Biochemist: The target is the molybdopterin synthase sulfur carrier subunit from unclassified candidate division NC10.

Target sequence: MGSLVRVRLFAPFDRLCGRRDVVAEFSGTPRLADVLLRLVEQHPALGGYILKRTGHGPVDFENYFLACVGETIVLPEDMIPDGTEVKLFVPHAGG

Starting nanobody, numbered sequentially along the chain: QVQLVESVGGLVQPGDSLRLSCAASGPTFSILLTAWFRQVPGKEREFVSHIFKGGSTYYADSVEGRFTISRDSAKRTVYLQMNTLAPEDTAAYYCAAGGRFFSRSGPEGFYRSWGQGTLVTVSS

Backbone model:
Amino acid sequence: MGSLVRVRLFAPFDRLCGRRDVVAEFSGTPRLADVLLRLVEQHPALGGYILKRTGHGPVDFENYFLACVGETIVLPEDMIPDGTEVKLFVPHAGG
Amino acid sequence: QVQLVESVGGLVQPGDSLRLSCAASGPTFSILLTAWFRQVPGKEREFVSHIFKGGSTYYADSVEGRFTISRDSAKRTVYLQMNTLAPEDTAAYYCAAGGRFFSRSGPEGFYRSWGQGTLVTVSS
Repeated sequence: MGSLVRVRLFAPFDRLCGRRDVVAEFSGTPRLADVLLRLVEQHPALGGYILKRTGHGPVDFENYFLACVGETIVLPEDMIPDGTEVKLFVPHAGG
Repeated sequence: QVQLVESVGGLVQPGDSLRLSCAASGPTFSILLTAWFRQVPGKEREFVSHIFKGGSTYYADSVEGRFTISRDSAKRTVYLQMNTLAPEDTAAYYCAAGGRFFSRSGPEGFYRSWGQGTLVTVSS
């Protein structure tokens, strides 16, 4: 059973990728962490902004950005169902 | 509704240090992220630093290495330690908080609670 996840990119991610949307397909239901890893695999320019290596096991995610579905922040461990749009943004706009 | 109150700022000399605090009251368990912004009159408000509920921190390039954000969860207070202050740091400083749930998705509207601001002046 496959899943299709659309990632809507806000600044600076849209400029880094040269597009506002990226679609990823998964064989099962991914967690947000899986979506983010696939995004970086497809668009390596995002790596320094999304991934943080700690040397302590699994890849850790930077706390530079936020991800949301609708009006809810989603965390790396949250499941992302088929057909979901995930918005990726930095929380640095003050107004 | 979360309420935020900044400490009194101040007038300092170049090279001085100053610590700001941001005390939170109300349903503070809902806070995911607390941030500091600053604004010079006539300019856009700019990001300074943030701290996630889990403790991870991030800094604007202009302050990294000089400013430190920290949190005392028992006091429900976030701090901004500002070292090696320069005239360019003169601004009104605001703390802001955002939670996991907000009224609009995306970057606008994430910070639903704001302090009233506190003035920091570094003499030239």

Structural biologist: All structures and binding effects here are computed, not measured.

Biochemist: What does Leu32Phe/Phe102Tyr/Ser103Thr do to the nanobody?

Structural biologist: In CDR1, Leu32 touches target Ile73. In CDR3, Phe102 lies against target Cys68, Glu71 and Ile73, with a backbone hydrogen bond to Glu71, which Ser103 only grazes. The combination is predicted to impair binding. Phe32 adds target Leu75, but Tyr102 keeps only the backbone bond. Its hydroxyl may suit that largely nonpolar spot poorly, though no change is isolated.

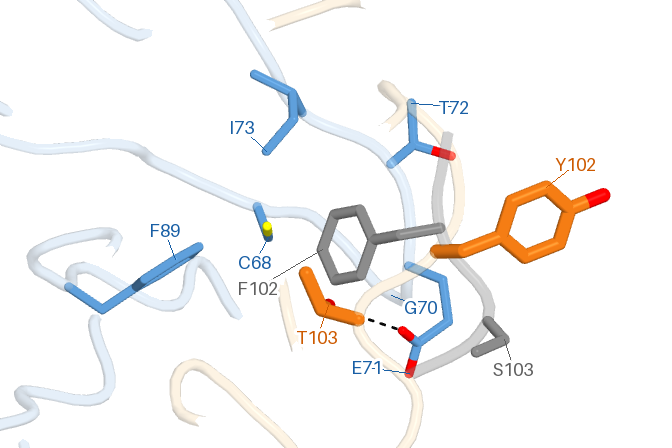
Phe102Tyr/Ser103Thr near target Cys68, Glu71 and Ile73, with old side chains gray, new ones orange and target residues blue. Here and below, any dashes link polar atoms that lie close in one sampled model; the description keeps to bonds found in a majority of the models.

Biochemist: What about Phe52Tyr in CDR2?

Structural biologist: Phe52 rests on target Asn63 and Leu66. Predicted binding is essentially unchanged. Tyr52 loses Leu66, and binder His50 loses its hydrogen bond to Asn63, while binder Tyr58 trades target His92 for a hydrogen bond to Glu62. Gains and losses may cancel.

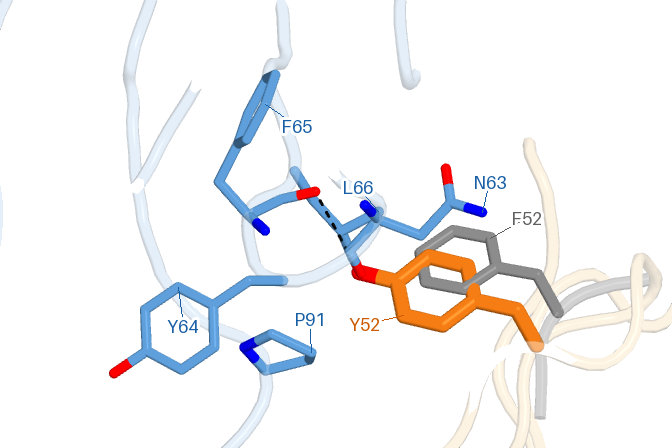
Phe52Tyr beside target Asn63 and Leu66.

Biochemist: And Leu32Phe/Phe101Gln/Ser103Arg?

Structural biologist: Leu32 meets target Ile73, Phe101 leans on target Thr72, and Ser103 skims target Glu71. This set is predicted to improve binding and becomes the best design so far. Phe32 spans Ile73 and Leu75, Gln101 adds a hydrogen bond to Thr72, and Arg103 stays peripheral. Binder Thr57 and Tyr58 also engage target Asn63. Broader hydrophobic cover and a polar partner for threonine could both help, but I cannot separate them.

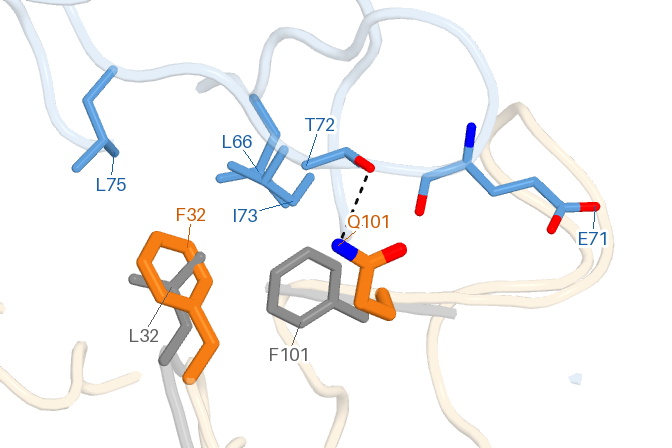
Leu32Phe/Phe101Gln with target Thr72, Ile73 and Leu75.

Biochemist: From that design, what does Thr57His do?

Structural biologist: Thr57, in CDR2, hydrogen-bonds to target Asn63 through its backbone. Histidine is predicted to improve binding, so it is carried forward. The same bond persists, and binder Phe110 loses target Phe89, so the contacts don't explain the gain.

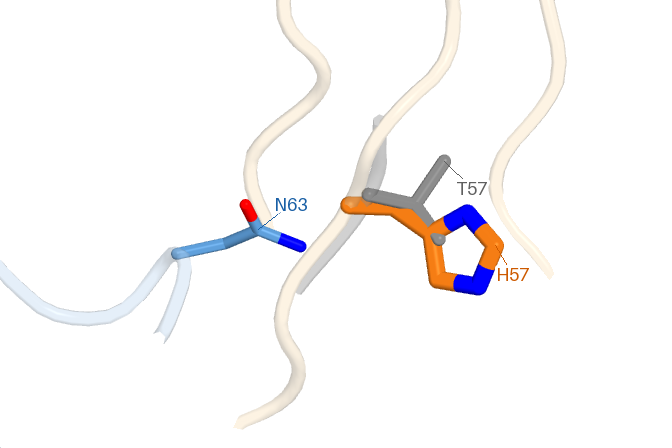
Thr57His next to target Asn63.

Biochemist: How does Tyr58Trp/Phe110Asn fare?

Structural biologist: Tyr58 covers target Asn63, Tyr64 and His92, while Phe110 in CDR3 sits on target Leu66, Ile73 and Pro91. The pair is predicted to impair binding severely. The nanobody shifts, Trp58 lies against Val90 and His92, and Asn110 finds no stable partner. A small amide is probably a poor cover for that hydrophobic patch, although the bulkier tryptophan may contribute.

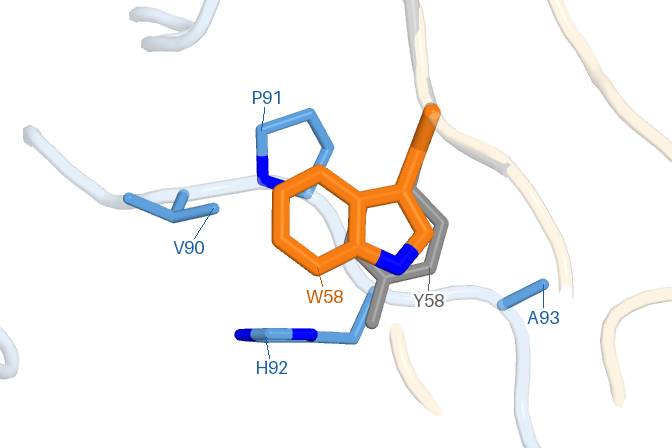
Tyr58Trp near target Val90 and His92, with the old binder laid onto the new pose.

Biochemist: What happens with Phe52Asn/Arg100Phe?

Structural biologist: Phe52 contacts target Asn63 and Leu66. Arg100, in CDR3, hydrogen-bonds to the backbone of target Ile73, lies along Ile73 and Leu75, and forms a salt bridge with Asp78. Replacing both is predicted to impair binding. Asn52 makes no lasting contact, and Phe100 retains just the backbone-to-backbone bond. Arginine's pairing of a long aliphatic stem with a charged tip seems well suited here, but either loss could matter.

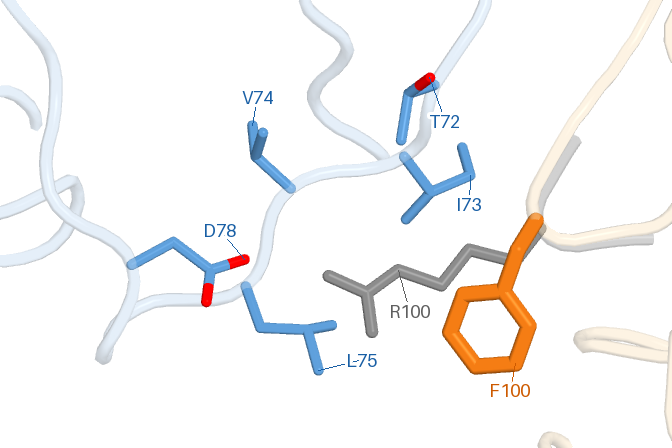
Arg100Phe with target Ile73, Leu75 and Asp78.

Biochemist: Next is His50Met/Ser105Glu/Phe110Trp.

Structural biologist: His50 in CDR2 bonds to the backbone of target Asn63 and touches Pro91. Ser105 in CDR3 hydrogen-bonds to target Lys87, and Phe110 covers target Leu66, Ile73 and Pro91. This round is predicted to impair binding sharply. The pose moves, Met50 lacks the hydrogen bond, and Trp110 touches Leu66 and Phe89 but leaves Ile73 and Pro91. Glu105 gains a salt bridge to Lys87, which apparently cannot offset the disrupted fit.

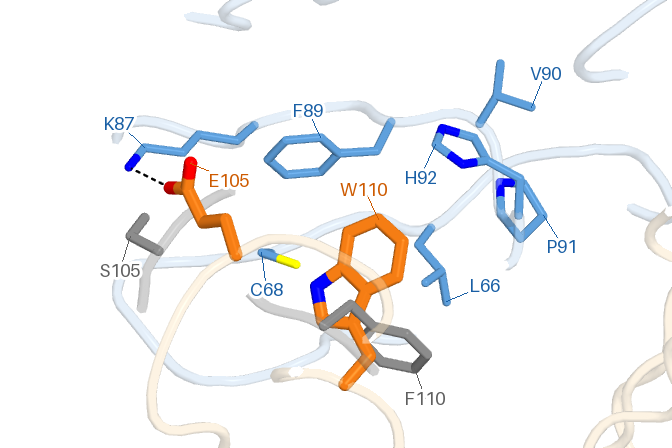
Ser105Glu/Phe110Trp near target Leu66, Lys87 and Phe89.

Biochemist: And Phe110Val alone?

Structural biologist: It replaces the ring lying on target Leu66, Ile73 and Pro91, and is predicted to impair binding. Val110 touches Leu66, Phe89 and Pro91 but misses Ile73. I infer that this position needs reach as well as hydrophobicity.

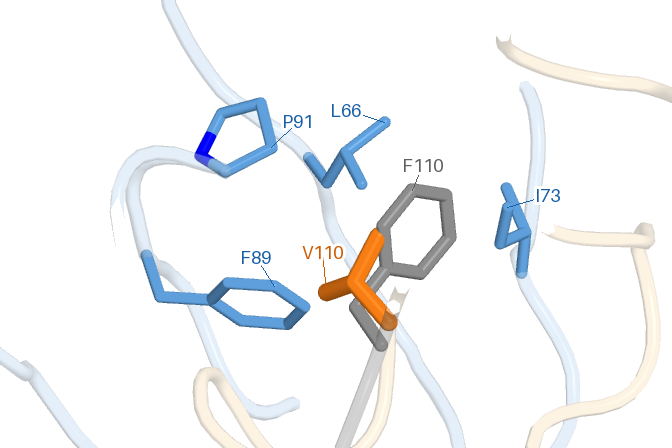
Phe110Val among target Leu66, Ile73, Phe89 and Pro91.

Biochemist: What about Phe102Arg?

Structural biologist: Phe102 nestles against target Cys68, Glu71 and Ile73. Arginine is predicted to impair binding. It preserves the backbone bond to Glu71 and the Ile73 contact, but stops packing on Cys68 and Glu71 and gains no salt bridge. As with tyrosine, extra polarity seems to cost packing, despite the nearby acid.

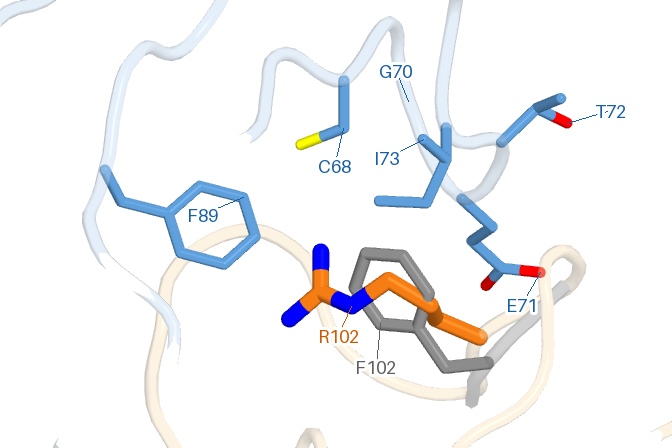
Phe102Arg beside target Cys68, Glu71 and Ile73.

Biochemist: Where does Ser56Arg/Phe110Asp/Tyr111Phe lead?

Structural biologist: Ser56 in CDR2 now only brushes target Asn63. Phe110 occupies its hydrophobic patch, and neighboring Tyr111 rests on target Pro91 and hydrogen-bonds to its backbone. Together the changes are predicted to impair binding greatly, leaving no reliable placement for the nanobody. Burying aspartate would probably be costly, and Phe111 lacks a hydroxyl, but I have no new contacts to judge by.

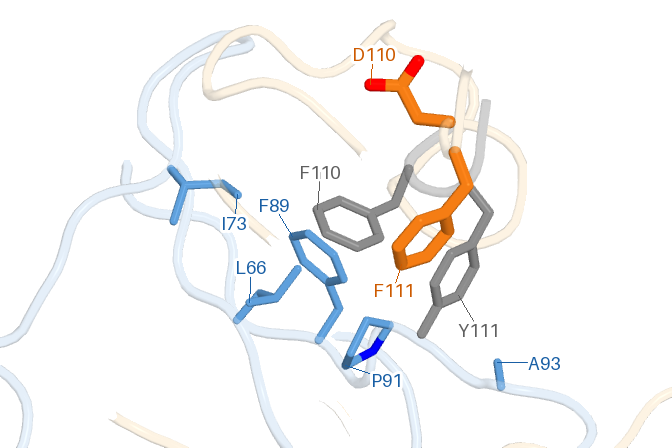
Phe110Asp/Tyr111Phe with target Leu66, Ile73 and Pro91.

Biochemist: How about His50Arg/His57Phe/Phe102Tyr?

Structural biologist: Both histidines hydrogen-bond to target Asn63, His50 also meets Pro91, and Phe102 lies on target Cys68, Glu71 and Ile73. The trio is predicted to impair binding badly, and the docking becomes uncertain. Arg50 might crowd the interface, and Tyr102 might again pack poorly, but the cause is unresolved.

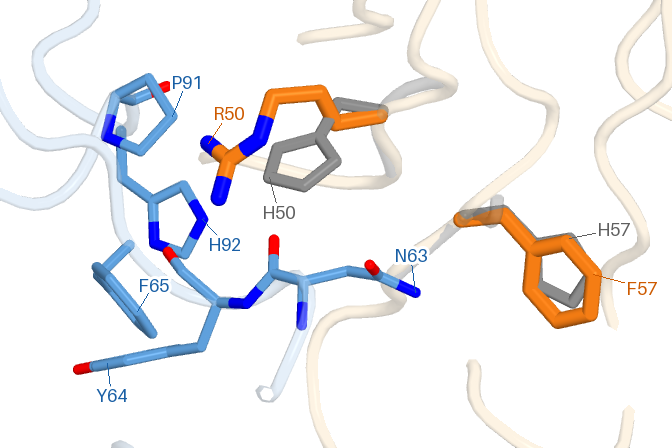
His50Arg/His57Phe near target Asn63 and Pro91, with the variant laid onto the earlier design's pose.

Biochemist: What comes of Tyr58Ser/Arg104Ser/Phe110Glu?

Structural biologist: Tyr58 spans target Asn63, Tyr64 and His92, Arg104 in CDR3 hardly reaches target Glu71, and Phe110 covers target Leu66, Ile73 and Pro91. These changes are predicted to impair binding heavily, with no trustworthy pose. Removing both rings and putting charge against a nonpolar surface is a plausible explanation.

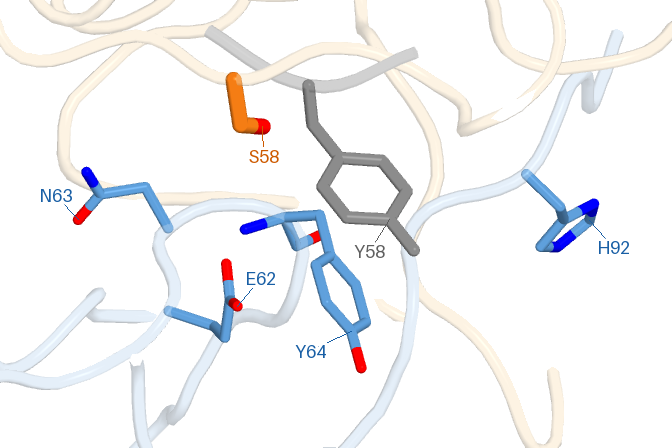
Tyr58Ser beside target Asn63, Tyr64 and His92.

Biochemist: And Ser56His/Tyr58Phe/Phe110Ile?

Structural biologist: Ser56 is at the fringe of target Asn63, while Tyr58 and Phe110 hold the contacts just described. This too is predicted to impair binding severely, and no dependable arrangement emerges. Isoleucine is hydrophobic, so shape may matter at 110, but valine alone costs less, and the CDR2 changes may share responsibility.

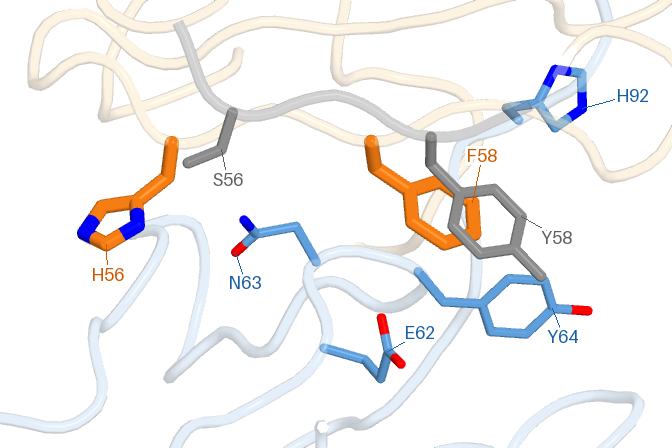
Ser56His/Tyr58Phe near target Asn63, Tyr64 and His92.

Biochemist: What does Leu33Val do in CDR1?

Structural biologist: Leu33 presses on target Pro91. Shortening it is predicted to impair binding dramatically. Val33 has no persistent target contact, suggesting that leucine's length is needed, although that loss alone hardly explains so large an effect.

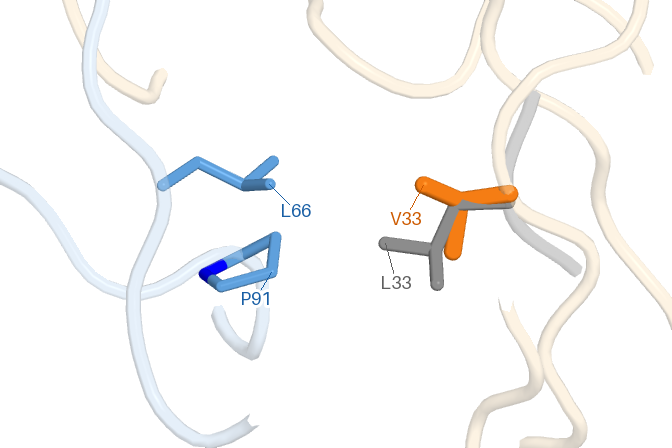
Leu33Val with target Leu66 and Pro91.

Biochemist: Then His57Thr/Arg100Gln/Gln101Asp?

Structural biologist: His57 bonds to target Asn63, Arg100 engages target Ile73, Leu75 and Asp78, and Gln101 bonds to target Thr72. The set is predicted to impair binding strongly. Thr57 scarcely meets Asn63, Gln100 keeps Ile73 but loses Leu75 and the salt bridge, and Asp101 sits near the like-charged Glu71. Lost attraction and added repulsion probably combine.

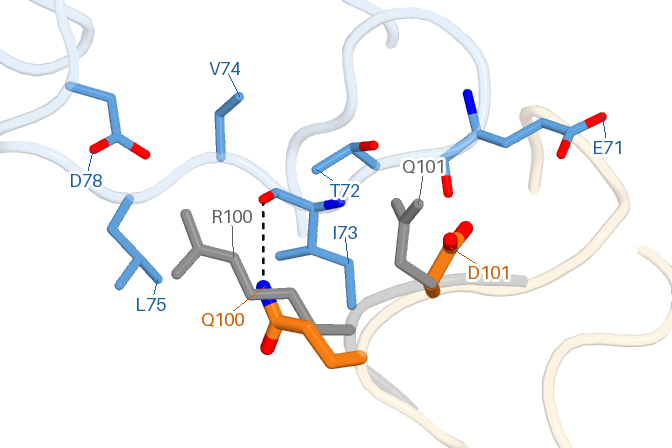
Arg100Gln/Gln101Asp near target Glu71, Thr72, Ile73 and Asp78.

Biochemist: What about Gly106Leu/Phe110Tyr in CDR3?

Structural biologist: Gly106 just skirts target Cys68 and Lys87, and Phe110 lies on target Leu66, Ile73 and Pro91. The pair is predicted to improve binding, giving a new best design so far. Leu106 reaches target Phe10, Lys87 and Phe89. Tyr110 keeps Leu66 and Ile73, exchanging Pro91 for Phe89. Leucine plausibly fills space that glycine leaves empty while tyrosine preserves the ring, though neither is tested alone.

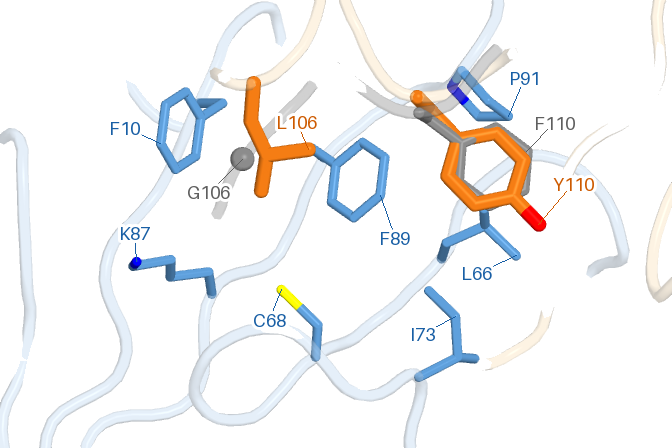
Gly106Leu/Phe110Tyr with target Phe10, Leu66, Ile73, Lys87 and Phe89.

Biochemist: Building on that, how does Phe32Trp fare?

Structural biologist: Phe32 bridges target Ile73 and Leu75. Tryptophan is predicted to impair binding. It retains only Leu75, so the larger ring probably cannot settle against both.

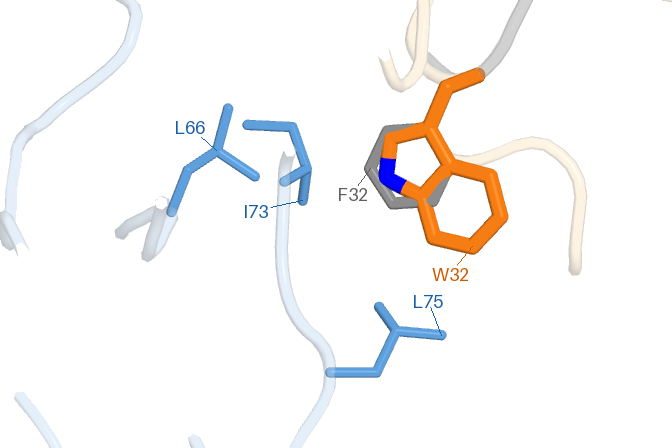
Phe32Trp beside target Ile73 and Leu75.

Biochemist: And His57Val/Leu106Trp?

Structural biologist: His57 has its backbone bond to target Asn63, and Leu106 contacts target Phe10, Lys87 and Phe89. This combination is predicted to impair binding. Trp106 keeps those partners and adds Cys68, whereas Val57 drifts to the edge of Asn63. The lost bond may outweigh the extra packing, or tryptophan may be too bulky.

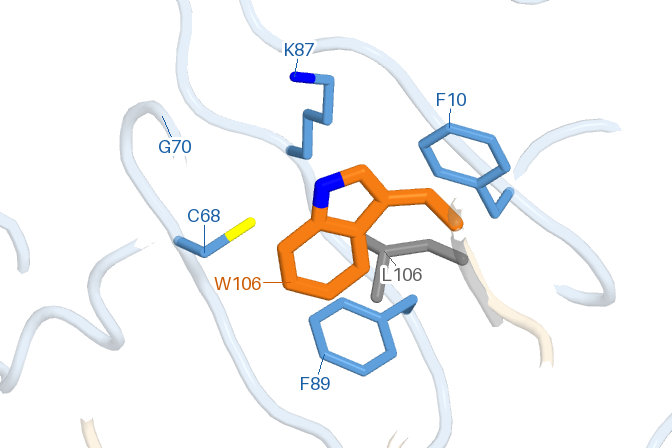
Leu106Trp among target Phe10, Cys68, Lys87 and Phe89.

Biochemist: Which design is best overall?

Structural biologist: The one carrying Leu32Phe/Thr57His/Phe101Gln/Ser103Arg/Gly106Leu/Phe110Tyr. It is predicted to bind far better than the starting nanobody, with moderate confidence in the interface.

Final sequence: QVQLVESVGGLVQPGDSLRLSCAASGPTFSIFLTAWFRQVPGKEREFVSHIFKGGSHYYADSVEGRFTISRDSAKRTVYLQMNTLAPEDTAAYYCAAGGRQFRRSLPEGYYRSWGQGTLVTVSS

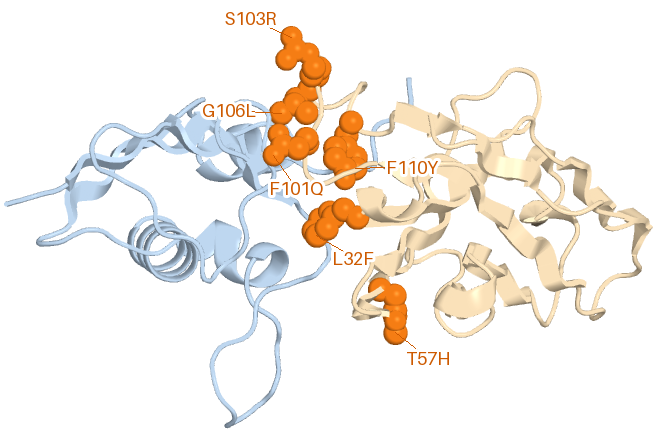
The whole final complex, with the target pale blue, the binder pale orange and side chains that differ from the start as orange spheres.

Biochemist: So what does this target want from a binder?

Structural biologist: The predictions favor well-fitted cover of the target's hydrophobic surface around Leu66, Ile73, Leu75, Phe89 and Pro91. On the binder, that means phenylalanine at 32 and 102, leucine at 33 and 106, and a single aromatic ring at 110. Binder Tyr111 adds contact with target Pro91, aromatic residues at 52 and 58 lie against target Asn63, and framework Phe37 and Phe47 meet target His92.

They also favor matched polar partners: binder Arg100 for target Asp78 and the Ile73 backbone, binder Gln101 for target Thr72, and binder His50 and His57 at target Asn63.

They argue against shortening binder position 33, enlarging 32 to tryptophan or making 102 more polar. Less certainly, because these changes come in groups, they disfavor a small polar, acidic or oversized residue at 110, losing the arginine at 100, and an acid at 101 beside target Glu71.